# Side-chain edits in a minibinder against a Bacteroidota RES domain-containing protein

The binder covered a largely nonpolar helical surface and neighbouring loops on its target, a RES domain-containing protein from Bacteroidota. Charged residues bordered this patch, which the 64-residue binder met mainly through its first and third helices. All structures and binding outcomes here were computed, and none was measured in an assay.

Target sequence: MLVYRICLAKYADDLFASGYRARWNFKDQFVIYTAATRALACLENVVHRSGEGLTDQFRVLVIEVPDDVLIEEISPAQLPADWEKASRYAVCQPLGDAWYRRRSSAVLRVPSSIVPQEFNYILHSRHPDFKRIRIVAREEFRFDSRIKAQDVG

Starting binder: HNPANEEIIHQLMQRALQVLEEMEQGGASPALRQELEDVLRQLAERVDDPDEKSGFRAMIKILQ

Modelled complex:
Amino acid sequence: MLVYRICLAKYADDLFASGYRARWNFKDQFVIYTAATRALACLENVVHRSGEGLTDQFRVLVIEVPDDVLIEEISPAQLPADWEKASRYAVCQPLGDAWYRRRSSAVLRVPSSIVPQEFNYILHSRHPDFKRIRIVAREEFRFDSRIKAQDVG
Amino acid sequence: HNPANEEIIHQLMQRALQVLEEMEQGGASPALRQELEDVLRQLAERVDDPDEKSGFRAMIKILQ
């Protein structure tokens, strides 16, 4: 299956895991956040990066997860009602930490905090199957050219 | 934070996602661009975070 990540062009050559804390991981846990669709990745990039997420310095990484790579899931039923709030990282981080430390799968599917019916896929850069997850395309992020009609003389 | 406002923001985010997917598949018609601009304007008004407001406003400028 394919998943998508928007990143700066200087990081687009490989799948870089910074270890920076996020909703589903503590500091120094080396994971990569991806989205189920290009549209979701775009919207999340806008939400999390203000206006800087709309420049030509970004790339869309098209990432293939082979069909036989195990994907574990966090169900909404495991989460309190307000888990989407930014103040609720303390609810989500322990679940991602448990998955990370178990090292039982290279991929964790979680609900999107901004569009709850959609999914993000968290990649475990320290799992043995991570080497089987690869970038298959690097697309220019051309949000403005795809949205604005171009006059053709 | 207003729980009713949070629900409206979630609905607007879902609508923005749907419009972006339609544009990706079928191109950015004037009607789809106008719908996306309207949704983004409502989002920019309703979110409290200045960085999120700035992101939505920047996206609106690209549509114009």
């Amino acid at each position: 299956m394919l998943v998508y990540r928007i990143c700066l062009a200087k990081y687009a050559d490989d799948l870089f895991a910074s270890g920076y804390r996020a909703r589903w991981n503590f500091k120094d846990q080396f994971v990569i956040y991806t989205a189920a669709t290009r549209a979701l990745a775009c919207l999340e990039n806008v939400v999390h990066r203000s206006g800087e997420g709309l420049t030509d310095q970004f790339r869309v990484l098209v990432i293939e997860v082979p069909d036989d790579v195990l994907i574990e899931e966090i169900s909404p039923a495991q989460l309190p009602a307000d888990w989407e709030k930014a103040s609720r990282y303390a609810v989500c981080q322990p679940l991602g930490d448990a998955w990370y430390r178990r090292r039982s799968s290279a991929v964790l599917r979680v609900p999107s905090s901004i569009v709850p019916q959609e999914f993000n896929y968290i990649l475990h850069s320290r799992h043995p199957d991570f080497k089987r997850i690869r970038i298959v395309a690097r697309e220019e992020f051309r949000f403005d050219s795809r949205i604005k009609a171009q006059d053709v003389g | 934070h207003n729980p009713a406002n949070e629900e409206i923001i979630h609905q607007l985010m879902q609508r923005a996602l749907q419009v972006l997917e339609e544009m990706e598949q079928g191109g950015a018609s004037p009607a789809l661009r106008q719908e996306l601009e309207d949704v983004l304007r409502q989002l920019a008004e309703r979110v409290d975070d200045p960085d999120e407001k700035s992101g939505f406003r920047a996206m609106i400028k690209i549509l114009q």

Each trial edited the best design so far, called the parent sequence, and was compared with it. Only improvements were carried forward. Edited residues always belong to the binder.

## 1. Ser54 to Gly

The model suggested that Ser54 to Gly left affinity about where it was. In helix 3, serine had only grazed target Ser50 and Gly51, and glycine still grazed Gly51, so there was probably little to lose.

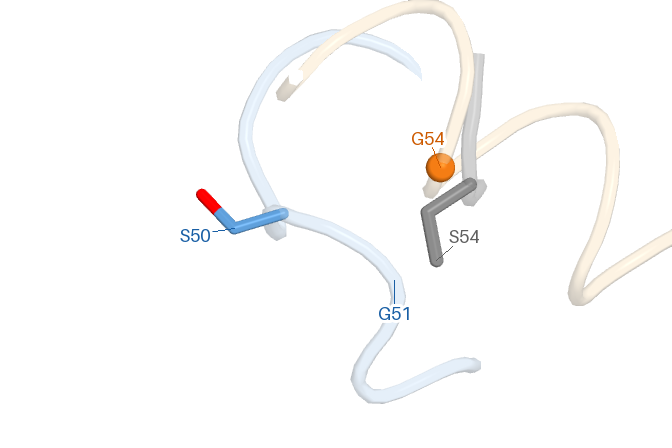
Ser54 to Gly near target Ser50 and Gly51, with the old side chain gray, the new one orange and target residues blue. These views use one predicted model apiece and draw its polar contacts as dashes; the description keeps to bonds found in a majority of the models.

## 2. Ile62 to Tyr

Carrying Ile62 to Tyr, the binder was predicted to bind much like the parent sequence. Both helix 3 side chains lay against target Leu54, Phe143 and Asp144. A backbone hydrogen bond to target Lys148 gave way to hydrogen bonds with the backbone of Phe143 and Asp144, apparently an even trade.

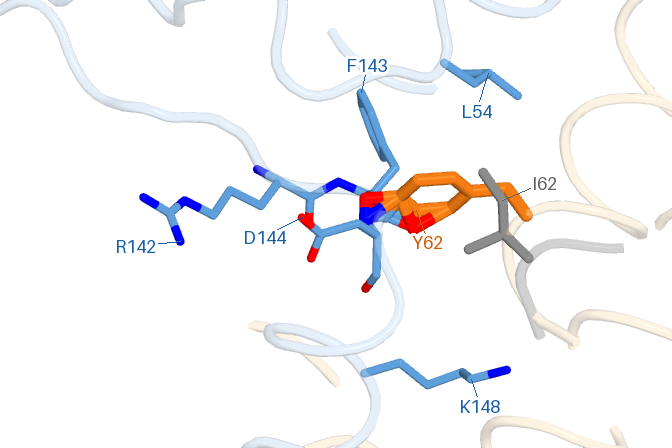
Ile62 to Tyr with target Leu54, Phe143, Asp144 and Lys148.

## 3. Glu24 to Lys and Ala28 to Met

Glu24 to Lys with Ala28 to Met gave a loss in predicted affinity. Glu24, in helix 1, had formed a salt bridge with target Arg38, and Ala28, in the following loop, had touched target Ile147. The variant could not be placed reliably. Lysine may have repelled the arginine, or methionine may have crowded the loop.

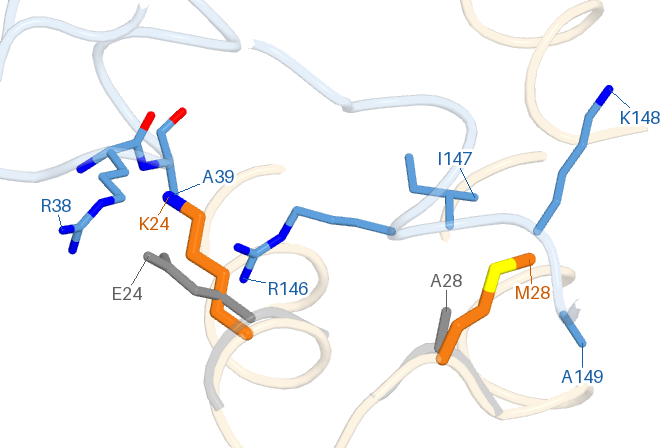
Glu24 to Lys and Ala28 to Met, laid onto the earlier pose near target Arg38 and Ile147.

## 4. Ile62 to Met

With Ile62 to Met, modelled binding held about steady. Methionine kept target Leu54 and Phe143 and reached Phe141, while giving up Asp144 and Lys148. Binder Met59 also lost target Leu54. Position 62 appeared tolerant of different large side chains.

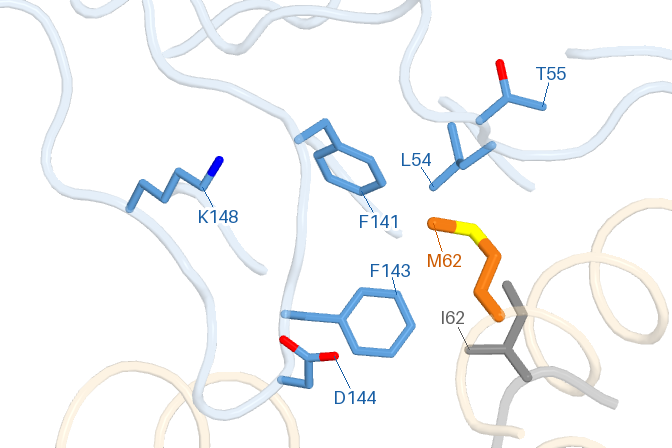
Ile62 to Met with target Leu54, Phe141, Phe143 and Asp144.

## 5. Leu20 to Val and Glu21 to Pro

The variant with Leu20 to Val and Glu21 to Pro was predicted to be a far weaker binder. Leu20 had rested on target Phe143, while Glu21 had brushed target Thr37 and Ala39. No dependable binding mode emerged. Valine has less reach and proline disrupts helices, so either could have harmed helix 1.

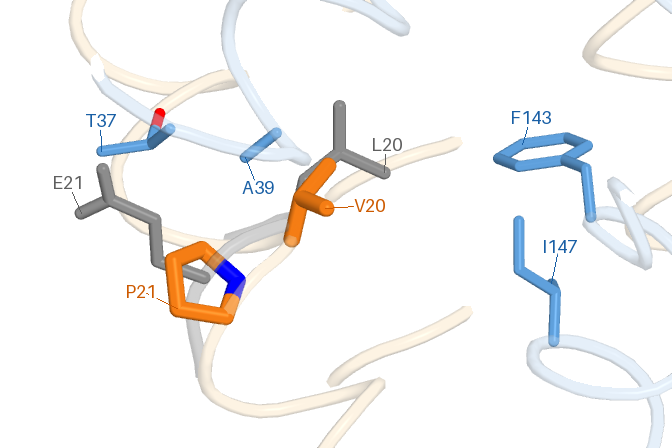
Leu20 to Val and Glu21 to Pro, laid onto the earlier pose near target Thr37, Ala39 and Phe143.

## 6. Leu36 to Gln

According to the prediction, Leu36 to Gln made the binder worse at holding the target. This helix 2 leucine had only skimmed target Phe143 and Ile147, yet the variant's placement became uncertain. A polar side chain here may have unsettled the binder's own core.

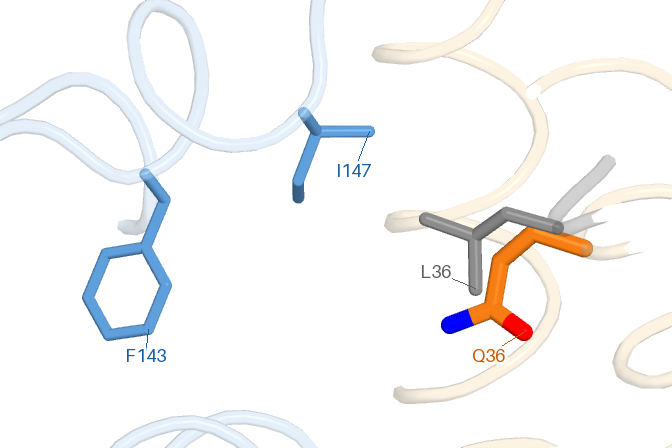
Leu36 to Gln near target Phe143 and Ile147.

## 7. Glu24 to Val

The model suggested that Glu24 to Val raised affinity, and the edit was kept. Valine gave up the salt bridge but stayed against target Arg38. Binder Leu20 gained target Ala39, Cys42 and Leu43, while binder Ala28 and Leu63 left target Ile147. A compact nonpolar residue may have let helix 1 seat more closely.

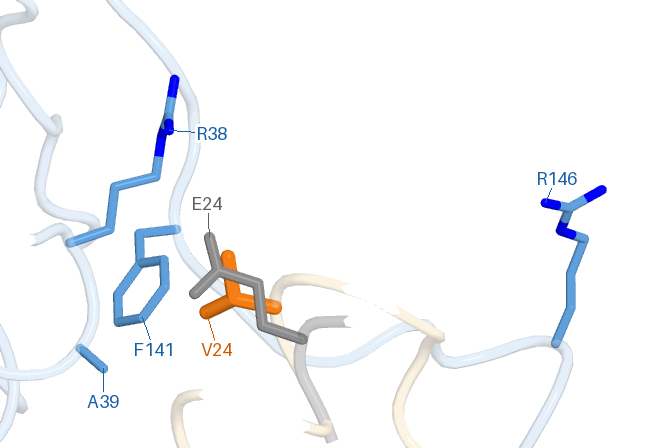
Glu24 to Val beside target Arg38 and Ala39.

## 8. Glu52 to Pro and Met59 to Phe

Carrying Glu52 to Pro and Met59 to Phe, the binder was predicted to outperform the parent sequence, and both edits were retained. Proline, early in helix 3, sat against target Val47, which glutamate had by then only grazed. Phenylalanine kept methionine's contacts with target Val46, Leu54 and Phe143 and added Cys42. Binder Ala16 also met target Leu43. Fuller nonpolar packing was a plausible cause, although neither edit was tested alone.

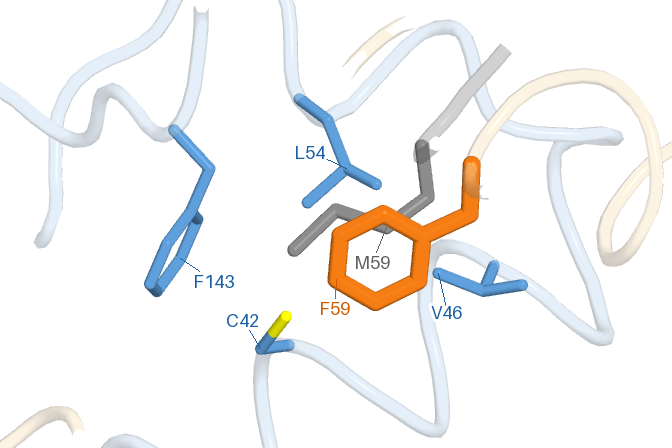
Met59 to Phe among target Cys42, Val46, Leu54 and Phe143.

## 9. Asp51 to Ser and Ile62 to Leu

Asp51 to Ser with Ile62 to Leu left predicted affinity near parity. In helix 3, position 51 exchanged a backbone hydrogen bond to target Ser50 for light contact with target Val47, His48 and Ser50. Leucine leaned on target Leu54 just as isoleucine had.

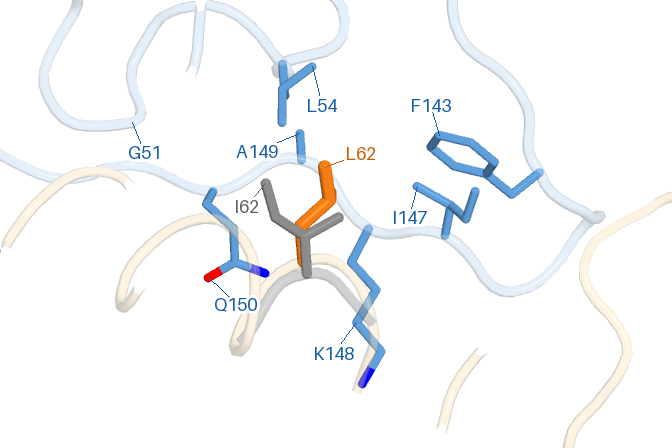
Ile62 to Leu near target Leu54 and Phe143.

## 10. Leu20 to Val

With Leu20 to Val alone, modelled binding dropped sharply. Leucine had nestled among target Ala39, Cys42, Leu43 and Phe143, and the variant had no trustworthy bound arrangement. The shorter valine probably could not fill this pocket. It might also have sufficed to cause the loss in trial 5.

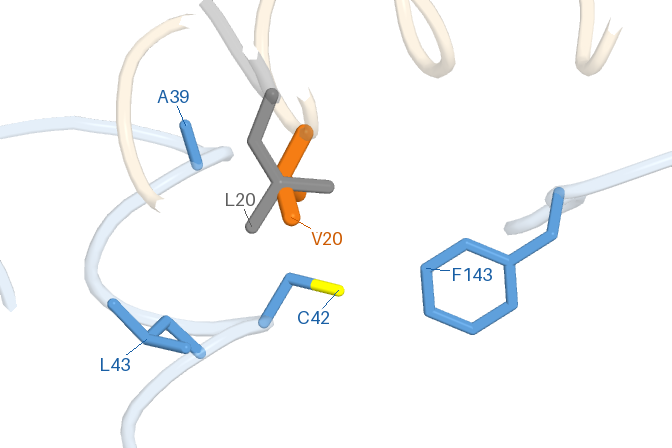
Leu20 to Val among target Ala39, Cys42, Leu43 and Phe143.

## 11. Ala16 to Val

The Ala16 to Val variant was computed to be a much weaker binder. Alanine, in helix 1, had lain against target Leu43, and the variant could not be positioned with confidence. The space probably suited a methyl group but not a branched side chain.

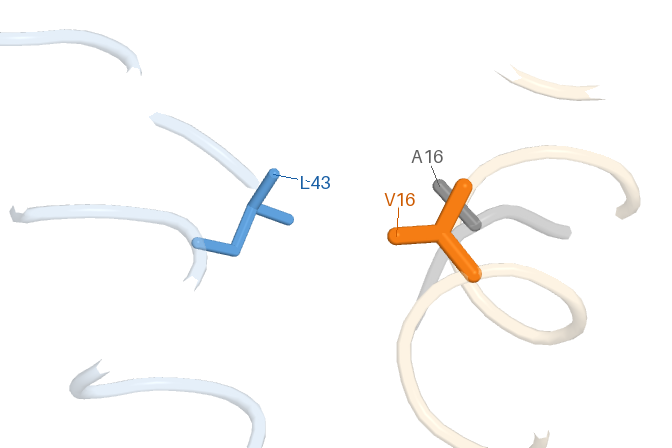
Ala16 to Val beside target Leu43.

## 12. Ser54 to Lys

According to the prediction, Ser54 to Lys made the binder better at holding the target, and it joined the parent sequence. Lysine lay against target Ser50, which serine had merely brushed. Its long side chain probably supplied contact that neither serine nor glycine could.

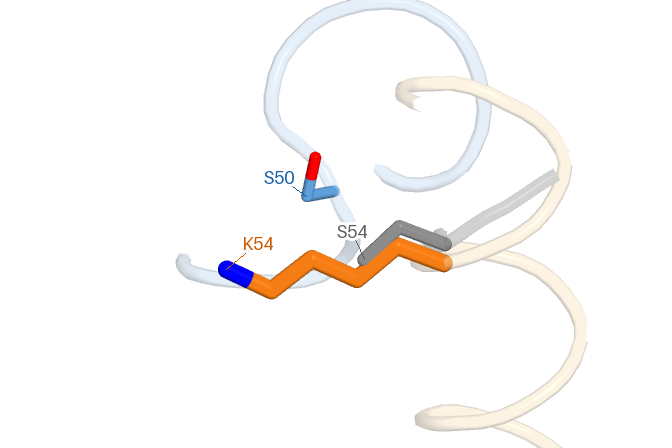
Ser54 to Lys beside target Ser50.

## 13. Met13 to Leu and Arg57 to Lys

The model suggested that Met13 to Leu with Arg57 to Lys left affinity far lower. In helix 1, leucine met target Val115 in place of methionine's partners, Leu43 and Ile114. The binder shifted, and its Gln14, Ala16 and Leu20 lost contacts with target Gln117, Leu43 and Cys42, respectively. Neither residue at position 57, in helix 3, touched the target consistently. Loss of methionine's flexible reach was thus the likelier cause, though it was not isolated.

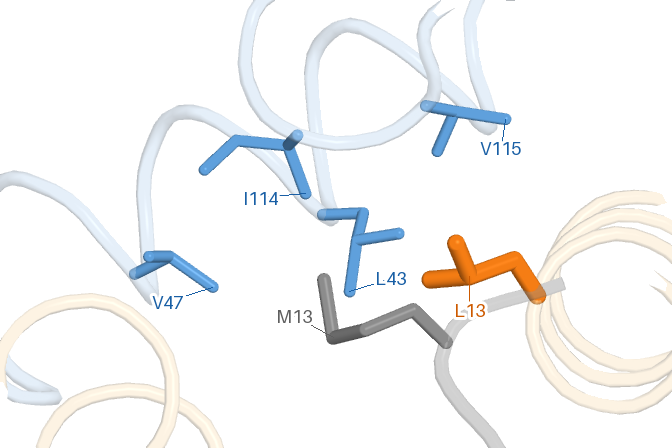
Met13 to Leu among target Leu43, Ile114 and Val115.

## 14. Val24 to Glu

Carrying Val24 to Glu, the binder was predicted to bind far worse than the parent sequence. The restored glutamate touched target Arg38 without forming a salt bridge, and binder Glu21 lost target Ala39. The direction agreed with trial 7, although these small contact changes did not explain the size of the loss.

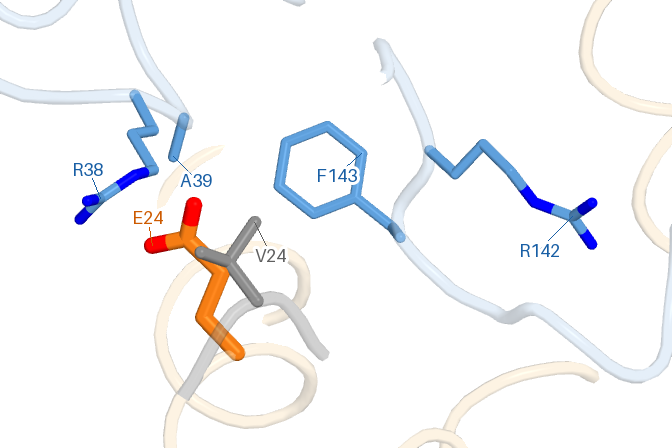
Val24 to Glu beside target Arg38 and Ala39.

## 15. His10 to Lys and Ala58 to Asn

His10 to Lys with Ala58 to Asn gave a gain in predicted affinity, and both were carried forward. In helix 1, histidine had grazed target Pro116 and Gln117, whereas lysine formed a salt bridge with target Glu84. In helix 3, asparagine turned a faint contact with target Ser50 into a hydrogen bond to its backbone. Binder Leu63 also reached target Phe143. Either new polar pairing could have contributed.

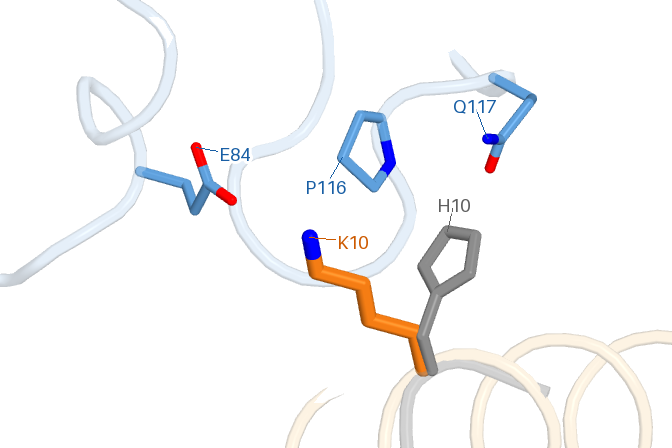
His10 to Lys with target Glu84, Pro116 and Gln117.

## 16. Glu21 to Asp and Phe59 to Trp

With Glu21 to Asp and Phe59 to Trp, modelled binding fell steeply. Aspartate no longer sat close to the like-charged target Glu118, but kept only a light touch on target Ala39. Tryptophan contacted the same target residues as phenylalanine. The contacts left the large loss unexplained, though crowding by the bigger ring and aspartate's poorer helix propensity were both possible.

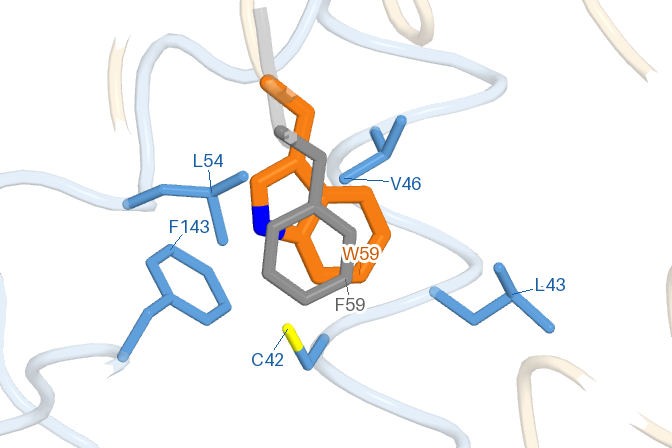
Phe59 to Trp among target Cys42, Val46, Leu54 and Phe143.

## 17. Leu17 to Val and Val24 to Glu

The variant with Leu17 to Val and Val24 to Glu was predicted to be a weaker binder. At position 17, in helix 1, valine kept target Leu40, Leu43 and Glu118 but lost Ala39 and Val115. Glu24 regained its salt bridge with target Arg38, while binder Leu20 lost target Cys42. Glu24 alone had already lowered predicted affinity, so the loss could not be assigned to Val17.

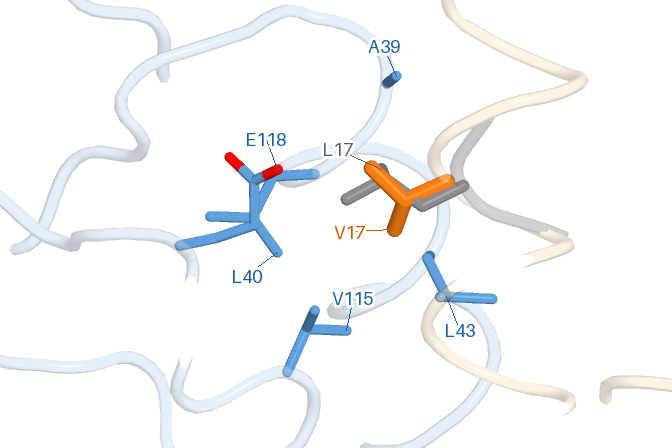
Leu17 to Val among target Ala39, Leu40, Leu43, Val115 and Glu118.

## What the target wanted from a binder

The best design came from trial 15 and combined Lys10, Val24, Pro52, Lys54, Asn58 and Phe59. It was predicted to bind far better than the starting binder, with a confidently modelled interface.

Final binder: HNPANEEIIKQLMQRALQVLEEMVQGGASPALRQELEDVLRQLAERVDDPDPKKGFRNFIKILQ

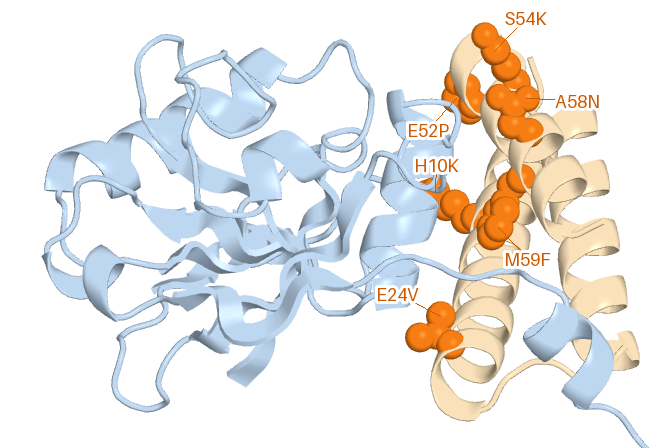
The final complex, with the target pale blue, the binder pale orange and side chains that differ from the start as orange spheres.

The predictions favored a closely fitted nonpolar centre. In binder helix 1, Met13, Ala16, Leu17 and Leu20 covered the surface around target Leu43, with the clearest evidence for a small residue at 16 and leucine's reach at 20. Beside target Arg38, binder Val24 was preferred to a charged residue. In helix 3, Pro52, Phe56 and Phe59 covered target Val46, Val47 and their neighbours, while position 62 accepted several large side chains.

At the edges, the predictions favored binder Lys54 against target Ser50 and, as a pair, binder Lys10 facing target Glu84 with binder Asn58 bonded to the Ser50 backbone. They argued against valine at binder positions 16 and 20, glutamate at 24 and glutamine at 36. Leu13, Val17, Pro21, Asp21, Lys24, Met28 and Trp59 also warranted caution, although each appeared only alongside another edit.